The target is an RNA methyltransferase from Desertihabitans, possibly a single domain of it.

Target sequence: MEELEDRVRATLAGHEDVREVRMFGYRCFMVGEKLRVGVGGAGGLLVRTGPERYQEALGWPGARPALMKDRPMPGWVDVDAATLGTVEALRRWVGLSLEQ

Starting nanobody, numbered sequentially along the chain: EVQLQASGGGLVQAGGSLRLSCAASGRTSSIYVVAWFRQAPGKEREFVTAIKWSDGETSYTDSVKGRFTISRDNAKNTVYLEMNSLKPEDTAVYYCATVLRGFPGGVLESKYYKYWGQGTQVTVSS

In silico complex, binder last:
């Protein structure tokens, strides 16, 4: 079974206007022409939190600031694959990304 | 500062081909990515394809993969979009844009792009 990519796809199956893009080592999932989540080659999940929920999201299990050239990108978190093993965990992160 | 000049649009029948050009001038050595976006009437501007300036790595939205090819002519600082097997759904105004700094996911959204070319209309009739 293809793992995180397929699970994200399944979690988003009820949404209209989902587009997928392969971007430089990520499988990116866009809803409403906004990048919501991306699955990286290392198996972690890049998640859009937006500025308002960024600090909250950093407190969730497995979350770390997403980095651009070693600098944090406020409004984006990276989530460790090890914390995404359940449907509930994944749905929680994907759901957060959709609220933005 | 980077200036972009897009050209090459036109009217073509379904199944046909067009080639768009995006000529870059100014501080072209600082470019991270050049991308093409398109906007159909009543729709938001959407990502189509991009090329990373440093190594030529490309990305495509799934609906154009296999039909569109982005490329770069290093000597002319020009990016091309070869569009084949065109469909009526490809009808849109096409924009090239560039960003000097970004993370891979960020290049998918138009708001992260600082420099934009003029739009060029592509119309695909059935």
């Amino acid at each position: 079974m293809e793992e995180l990519e397929d699970r994200v796809r399944a979690t988003l199956a009820g949404h209209e206007d989902v587009r997928e893009v392969r971007m430089f080592g990520y499988r990116c999932f866009m809803v409403g022409e906004k990048l919501r989540v991306g699955v990286g080659g290392a198996g972690g999940l890049l998640v859009r939190t937006g500025p308002e929920r960024y600090q909250e999201a950093l407190g969730w299990p497995g979350a770390r600031p997403a980095l651009m050239k070693d600098r944090p990108m406020p409004g984006w978190v990276d989530v460790d694959a090890a914390t995404l093993g359940t449907v509930e965990a994944l749905r929680r992160w994907v759901g957060l990304s959709l609220e933005q | 500062e980077v200036q972009l000049q897009a050209s090459g649009g036109g009217l073509v029948q379904a199944g046909g081909s067009l080639r768009l050009s995006c000529a870059a001038s100014g501080r072209t050595s600082s470019i991270y990515v050049v991308a093409w976006f398109r906007q159909a009437p009543g729709k938001e501007r959407e990502f189509v394809t991009a090329i990373k300036w440093s190594d030529g790595e490309t990305s495509y939205t799934d609906s154009v993969k296999g039909r569109f090819t982005i490329s770069r002519d290093n000597a002319k600082n020009t990016v091309y979009l070869e569009m084949n097997s065109l469909k009526p759904e490809d009808t849109a105004v096409y924009y090239c844009a560039t960003v000097l700094r970004g993370f891979p996911g960020g290049v998918l959204e138009s708001k992260y792009y600082k420099y934009w070319g003029q739009g060029t209309q592509v119309t695909v009739s059935s």

All structures and binding changes described here are computed predictions, not measurements.

## Step 1: positions 100, 102 and 111

In the binder's CDR3, leucine 100 goes to glutamate, glycine 102 to arginine and lysine 111 to glutamate. Leu100 has no lasting contact, Gly102 grazes target Met68, and Lys111 sits near target Arg48. Predicted binding improves over the starting design, and this variant becomes the incumbent.

Glu100 finds no steady partner, Arg102 still grazes Met68, and Glu111 brushes target Lys34. Removing a positive charge beside Arg48 plausibly helps, though the substitutions cannot be separated.

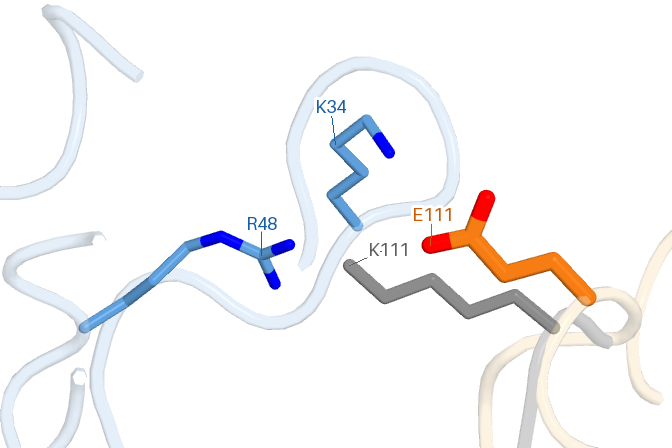
Lysine 111 to glutamate near target Lys34 and Arg48, with the old side chain gray, the new one orange and target residues blue. The close-ups each come from a single predicted structure, whose polar contacts are dashed; the text counts only contacts that most of the models share.

## Step 2: position 104

CDR3 proline 104, which rests on target Tyr26, goes to isoleucine. According to the prediction, the variant binds better than the incumbent, and it is kept. Ile104 retains Tyr26 and adds target Met23 and Cys28, probably covering these hydrophobic strand residues more fully.

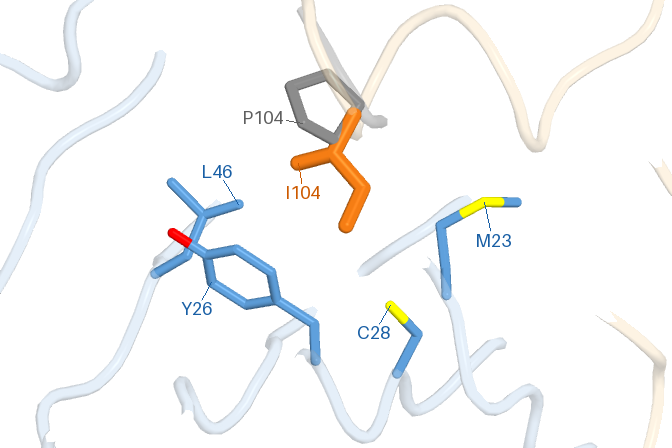
Proline 104 to isoleucine, with target Met23, Tyr26, Cys28 and Leu46.

## Step 3: positions 32, 102 and 103

Tyrosine 32 goes to histidine, arginine 102 to proline and phenylalanine 103 to isoleucine. CDR1 Tyr32 skims target Phe24, Arg102 lies near target Lys69, and Phe103 nestles among target Leu46, Ala66, Met68, Met73 and Trp76. The combination appears to compromise modelled binding severely and is dropped.

His32 has no stable contact, Pro102 grazes Met68, and Ile103 only brushes Met68 and Met73. Binder Val33 loses Phe24, while Ile104 trades target Met23 for Met73. Losing the aromatic ring is a likely cause, but proline may also distort the loop.

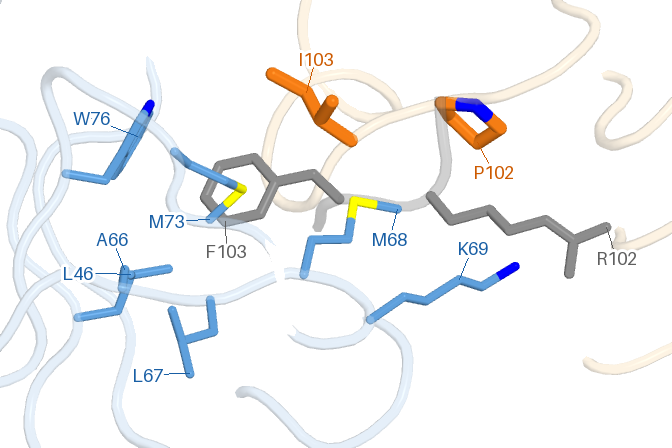
Phenylalanine 103 to isoleucine and arginine 102 to proline, with target residues including Met68, Lys69, Met73 and Trp76.

## Step 4: position 105

CDR3 glycine 105, in glancing contact with target Leu35 and Trp76, goes to alanine. Assessed against the target, the variant shows a predicted gain in affinity and is carried forward. Ala105 settles against Trp76; its methyl probably fills a small gap and may steady the loop.

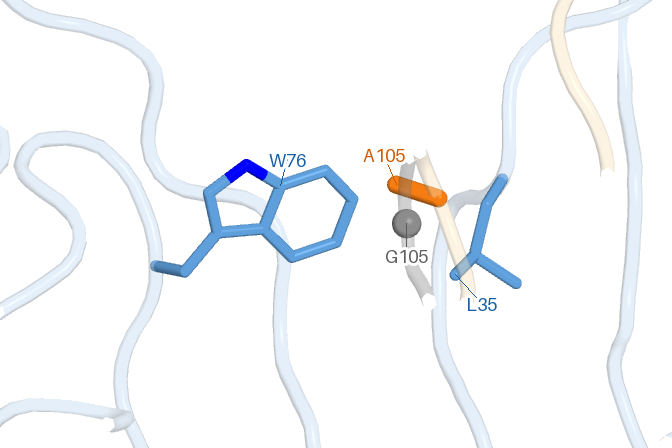
Glycine 105 to alanine, with target Leu35 and Trp76.

## Step 5: positions 58, 103 and 107

Threonine 58 goes to arginine, phenylalanine 103 to tyrosine and valine 107 to isoleucine. CDR2 Thr58 grazes target Phe24, Phe103 occupies its hydrophobic patch, and Val107 leans on target Met23. Computed binding holds roughly steady, and the incumbent stays.

Arg58 has no persistent partner, Tyr103 keeps the patch except target Ala66, and Ile107 adds Phe24. Binder Thr61 gains a hydrogen bond to the target's Glu20 backbone, while binder Arg101 approaches the like-charged target Lys69. Tyrosine seems tolerated, although gains and losses could be cancelling.

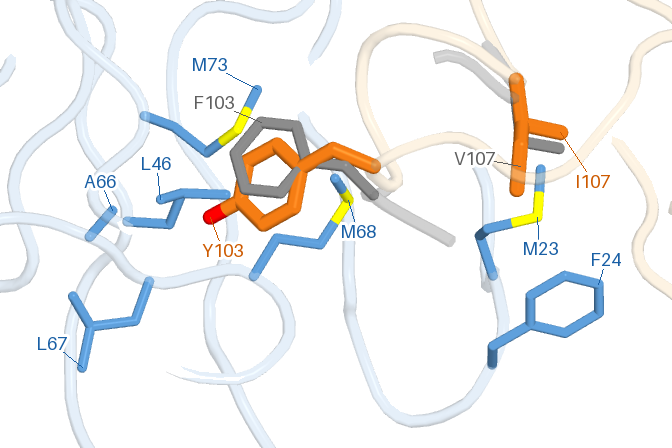
Phenylalanine 103 to tyrosine and valine 107 to isoleucine, with target residues including Met23, Phe24, Ala66 and Met73.

## Step 6: position 104

Isoleucine 104, lying against target Met23, Tyr26 and Cys28, goes to valine. The prediction has this variant binding much like the incumbent, so isoleucine remains. Val104 exchanges Cys28 for target Leu35, and binder Ser59 picks up target Phe24. Either branched hydrophobic residue apparently suits this surface.

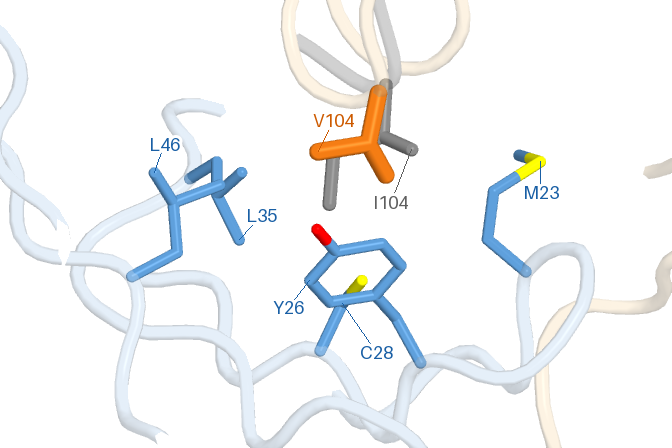
Isoleucine 104 to valine, with target Met23, Tyr26, Cys28, Leu35 and Leu46.

## Step 7: position 106

CDR3 glycine 106, which has no consistent target contact, goes to phenylalanine. In the model this appears to weaken binding greatly, and the variant is set aside. The nanobody docks differently, with a hydrogen bond between the backbones of Phe106 and target Phe24. Perhaps the loop, in this sequence, cannot accommodate the ring in its earlier pose.

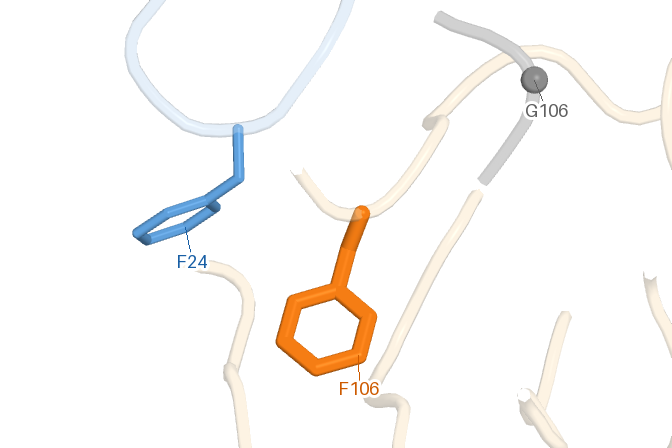
Glycine 106 to phenylalanine near target Phe24, with the old binder laid onto the new pose.

## Step 8: positions 57, 101 and 106

Glutamate 57 goes to serine, arginine 101 to glutamate and glycine 106 to phenylalanine. CDR2 Glu57 rests on target Phe24, CDR3 Arg101 on target Met68, and Gly106 has no regular partner. The result is a predicted gain in affinity, and all three enter the incumbent.

Ser57 keeps Phe24, Glu101 forms a salt bridge with target Arg71, and Phe106 lies against target Met73. Binder Tyr60 and Thr61 gain hydrogen bonds to the backbone of target Arg22 and Glu20, respectively. The phenylalanine that was costly alone thus depends on its context. The salt bridge may hold the loop where the ring fits, but no variant isolates that effect.

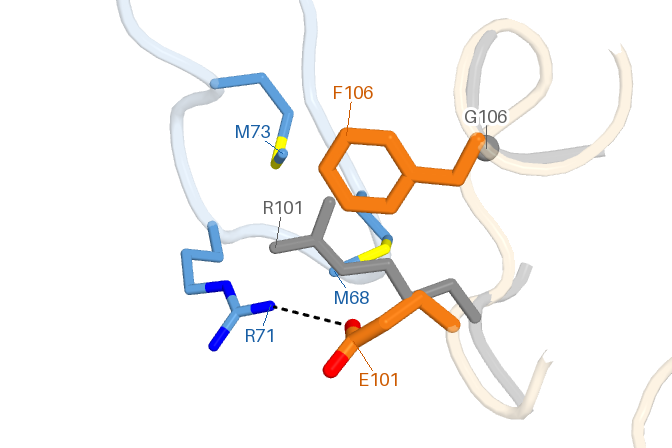
Arginine 101 to glutamate and glycine 106 to phenylalanine, with target Met68, Arg71 and Met73.

## Step 9: position 108

CDR3 leucine 108, seated among target Val21, Met23, Cys28, Met30 and Leu35, goes to isoleucine. Predicted binding deteriorates sharply, and leucine stays. The variant cannot be placed reliably, so there are no new contacts to interpret. Since the two residues are isomers, the site probably discriminates by shape, disfavoring a branch next to the backbone.

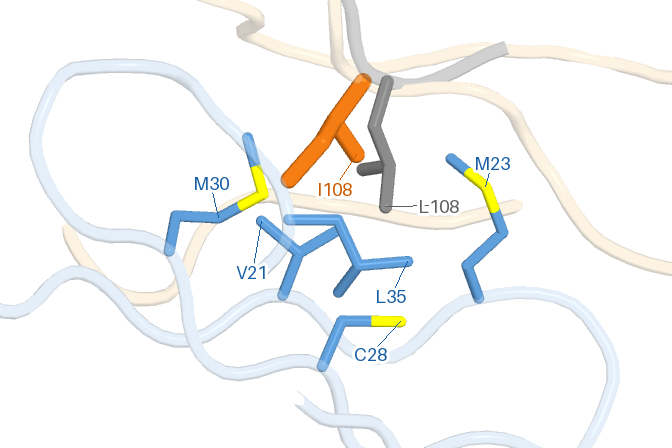
Leucine 108 to isoleucine, laid onto the earlier pose, with target Val21, Met23, Cys28, Met30 and Leu35.

## Step 10: position 105

Alanine 105, now touching target Leu35 and Trp76, goes to leucine. According to the prediction, this variant binds far worse than the incumbent, and it is discarded.

Leu105 contacts target Met23, Tyr26, Cys28 and Leu35 but leaves Trp76. Binder Ser59 gains target Phe24 as Val33 loses it, and the hydrogen bonds acquired in step 8 disappear. The larger side chain seems to crowd the surface Ile104 uses and shift the binder.

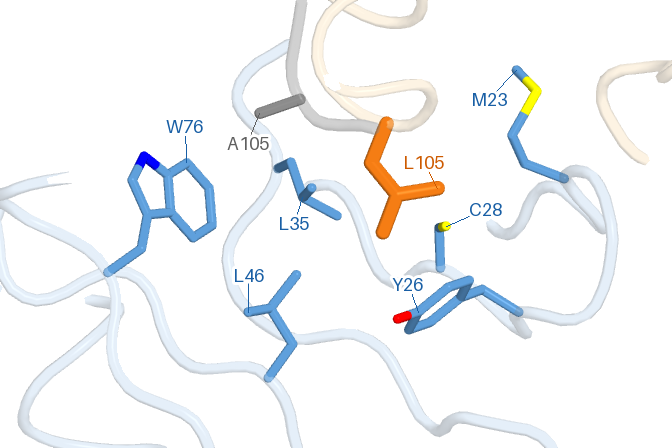
Alanine 105 to leucine, with target residues including Met23, Tyr26, Cys28, Leu35 and Trp76.

## Step 11: position 102

Arginine 102, close to the positive charge of target Lys69, goes to glutamine. The substitution appears about neutral for computed binding and is not adopted. Gln102 rests against Lys69 without the repulsion, suggesting that this charge pairing costs little.

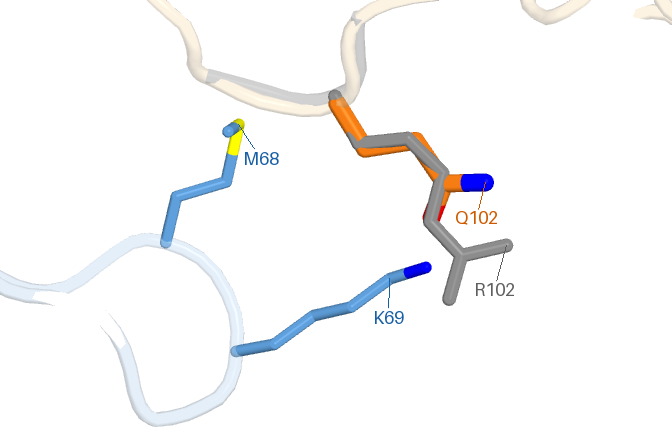
Arginine 102 to glutamine, with target Met68 and Lys69.

## Step 12: positions 59, 101 and 108

Serine 59 goes to threonine, glutamate 101 to arginine and leucine 108 to isoleucine. CDR2 Ser59 hydrogen-bonds to the backbone of target Arg22 and touches Met23, Glu101 pairs with target Arg71, and Leu108 fills its hydrophobic site. The variant shows a large predicted loss in affinity and is dropped.

No dependable binding geometry emerges. Ile108 could be sufficient cause, given step 9, so little can be concluded about the other two.

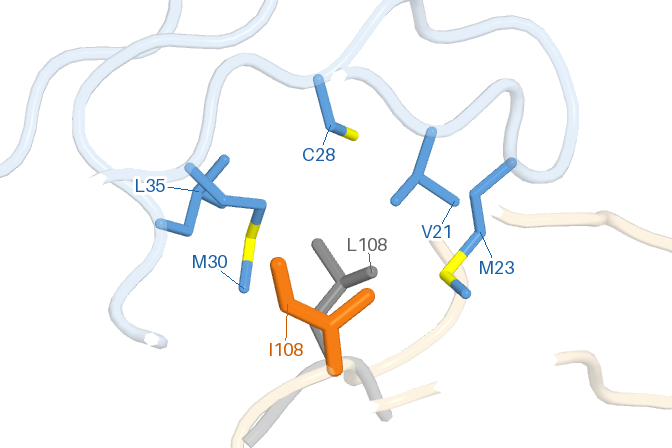
Leucine 108 to isoleucine in this variant, laid onto the earlier pose, with target Val21, Met23, Cys28, Met30 and Leu35.

## Step 13: positions 57, 59 and 108

Serine 57 goes to leucine, serine 59 to alanine and leucine 108 to tyrosine. Ser57 contacts target Phe24, Ser59 target Arg22 and Met23, and Leu108 the site around target Met30. Modelled binding deteriorates steeply, leaving the incumbent in place.

Again the placement is uncertain. Alanine lacks serine's hydrogen-bonding hydroxyl, and tyrosine may be too bulky for the leucine site; either could contribute.

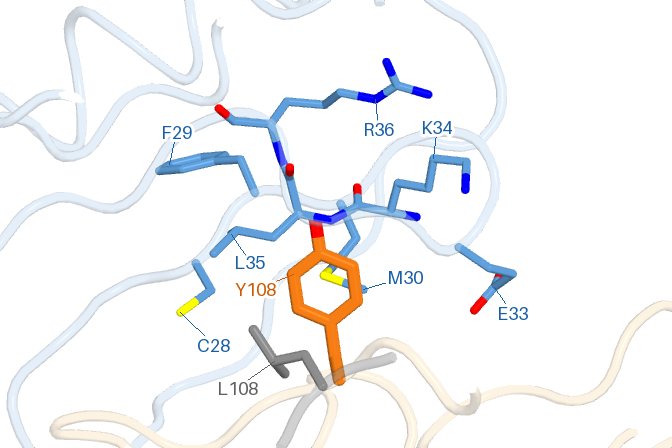
Leucine 108 to tyrosine, laid onto the earlier pose, with target residues including Cys28, Met30, Glu33 and Leu35.

## Step 14: positions 32, 104 and 105

Tyrosine 32 goes to leucine, isoleucine 104 to aspartate and alanine 105 to tyrosine. Tyr32 skims target Phe24, Ile104 covers target Met23, Tyr26 and Cys28, and Ala105 meets target Leu35 and Trp76. The variant is predicted to bind far worse than the incumbent and is not kept.

Leu32 has no steady contact, Asp104 merely grazes target Met68, and Tyr105 brushes Phe24. Binder Phe106 gains target Leu46, but Phe103 loses target Ala66 and Met73, and Val33 loses Phe24. A charge on a hydrophobic surface and a ring in a tight space probably unseat the loop.

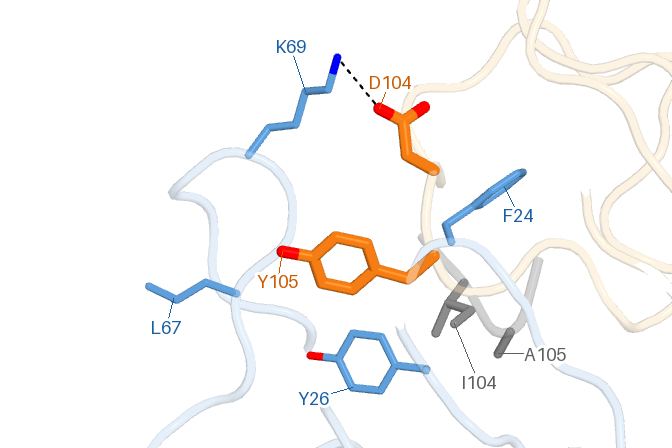
Isoleucine 104 to aspartate and alanine 105 to tyrosine near target Phe24, Tyr26, Leu67 and Lys69, with the old binder laid onto the new pose.

## Step 15: position 101

Glutamate 101, salt-bridged to target Arg71, goes to proline. This appears to compromise predicted binding, so glutamate stays. Pro101 only brushes target Met68, and binder Arg102 is no longer near target Lys69. The lost salt bridge is the simplest explanation, though proline's backbone constraint may also matter.

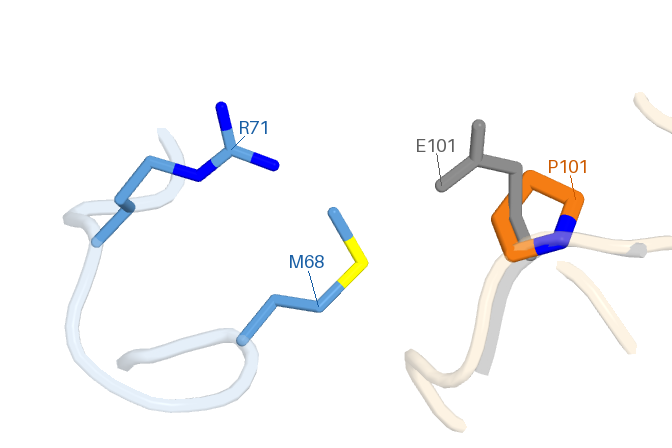
Glutamate 101 to proline, with target Met68 and Arg71.

## Step 16: position 108

Leucine 108, against target Val21, Met23, Cys28, Met30 and Leu35, goes to tryptophan. The variant registers a large computed loss in affinity and is rejected.

Trp108 leaves Cys28 and Leu35 and reaches target Arg19 and Glu33, hydrogen-bonding to the latter's backbone. In the binder framework, Glu46 loses its packing against Arg19 and its proximity to Glu33, and Phe47 loses its backbone hydrogen bond to Arg19. The indole seems to overflow the site and disturb its neighbors.

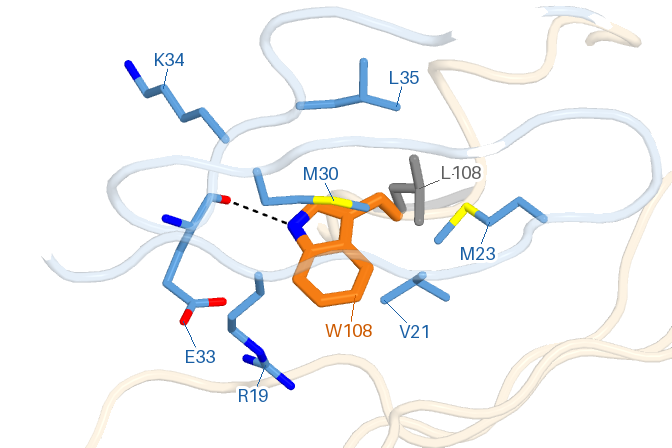
Leucine 108 to tryptophan, with target residues including Arg19, Val21, Met30, Glu33 and Leu35.

## Step 17: position 103

Phenylalanine 103, among target Leu46, Ala66, Met68, Met73 and Trp76, goes to lysine. Predicted binding falls far below the incumbent's, and phenylalanine remains. Lys103 holds only Met73, and binder Ala105 loses target Leu35. A flexible, charged chain is presumably a poor replacement for a flat ring on this nonpolar patch.

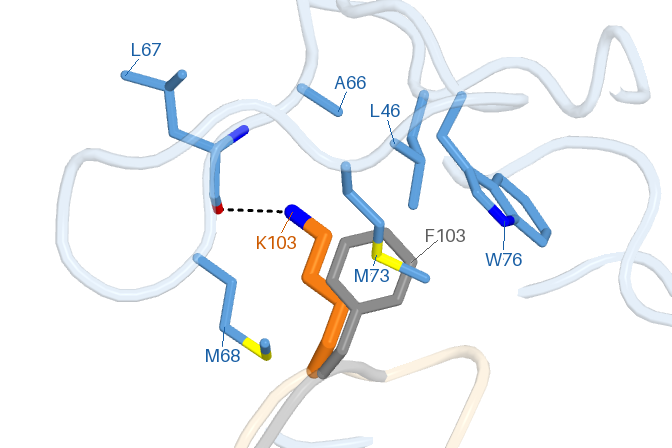
Phenylalanine 103 to lysine, with target residues including Leu46, Ala66, Met68, Met73 and Trp76.

## What this target wants

The best design is the incumbent from step 8, predicted to bind far better than the start, with a confidently modelled interface. Its new residues are Ser57, Glu100, Glu101, Arg102, Ile104, Ala105, Phe106 and Glu111.

Final sequence: EVQLQASGGGLVQAGGSLRLSCAASGRTSSIYVVAWFRQAPGKEREFVTAIKWSDGSTSYTDSVKGRFTISRDNAKNTVYLEMNSLKPEDTAVYYCATVEERFIAFVLESEYYKYWGQGTQVTVSS

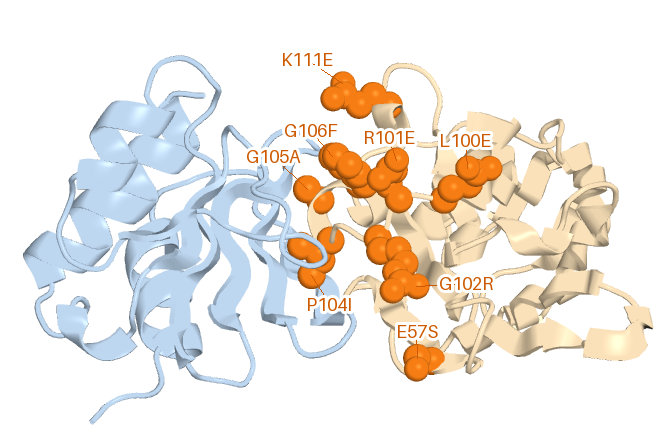
The final complex, with the target pale blue, the binder pale orange and side chains that differ from the start as orange spheres.

The predictions favor a closely fitted hydrophobic CDR3. That means an aromatic ring at 103 against target Leu46, Met68, Met73 and Trp76, isoleucine or valine at 104 over target Met23 and Tyr26, and alanine at 105 beside Trp76. At 108 they favor leucine over every alternative tried. Phenylalanine at 106 is favored only in company with Ser57 and Glu101.

Around this core, the favored design pairs binder Glu46, Asp62, Glu101 and Glu109 with target Arg19, Arg27, Arg71 and Arg48, respectively, although only position 101 is varied here. Binder residues 59 to 62 also hydrogen-bond along the target strand from Arg19 to Arg22.

The predictions argue against charge at 103 and probably 104, bulk at 105, proline at 101, and altered branching or large rings at 108. Extra contacts from a bigger side chain are not expected to help when they displace those the binder already makes.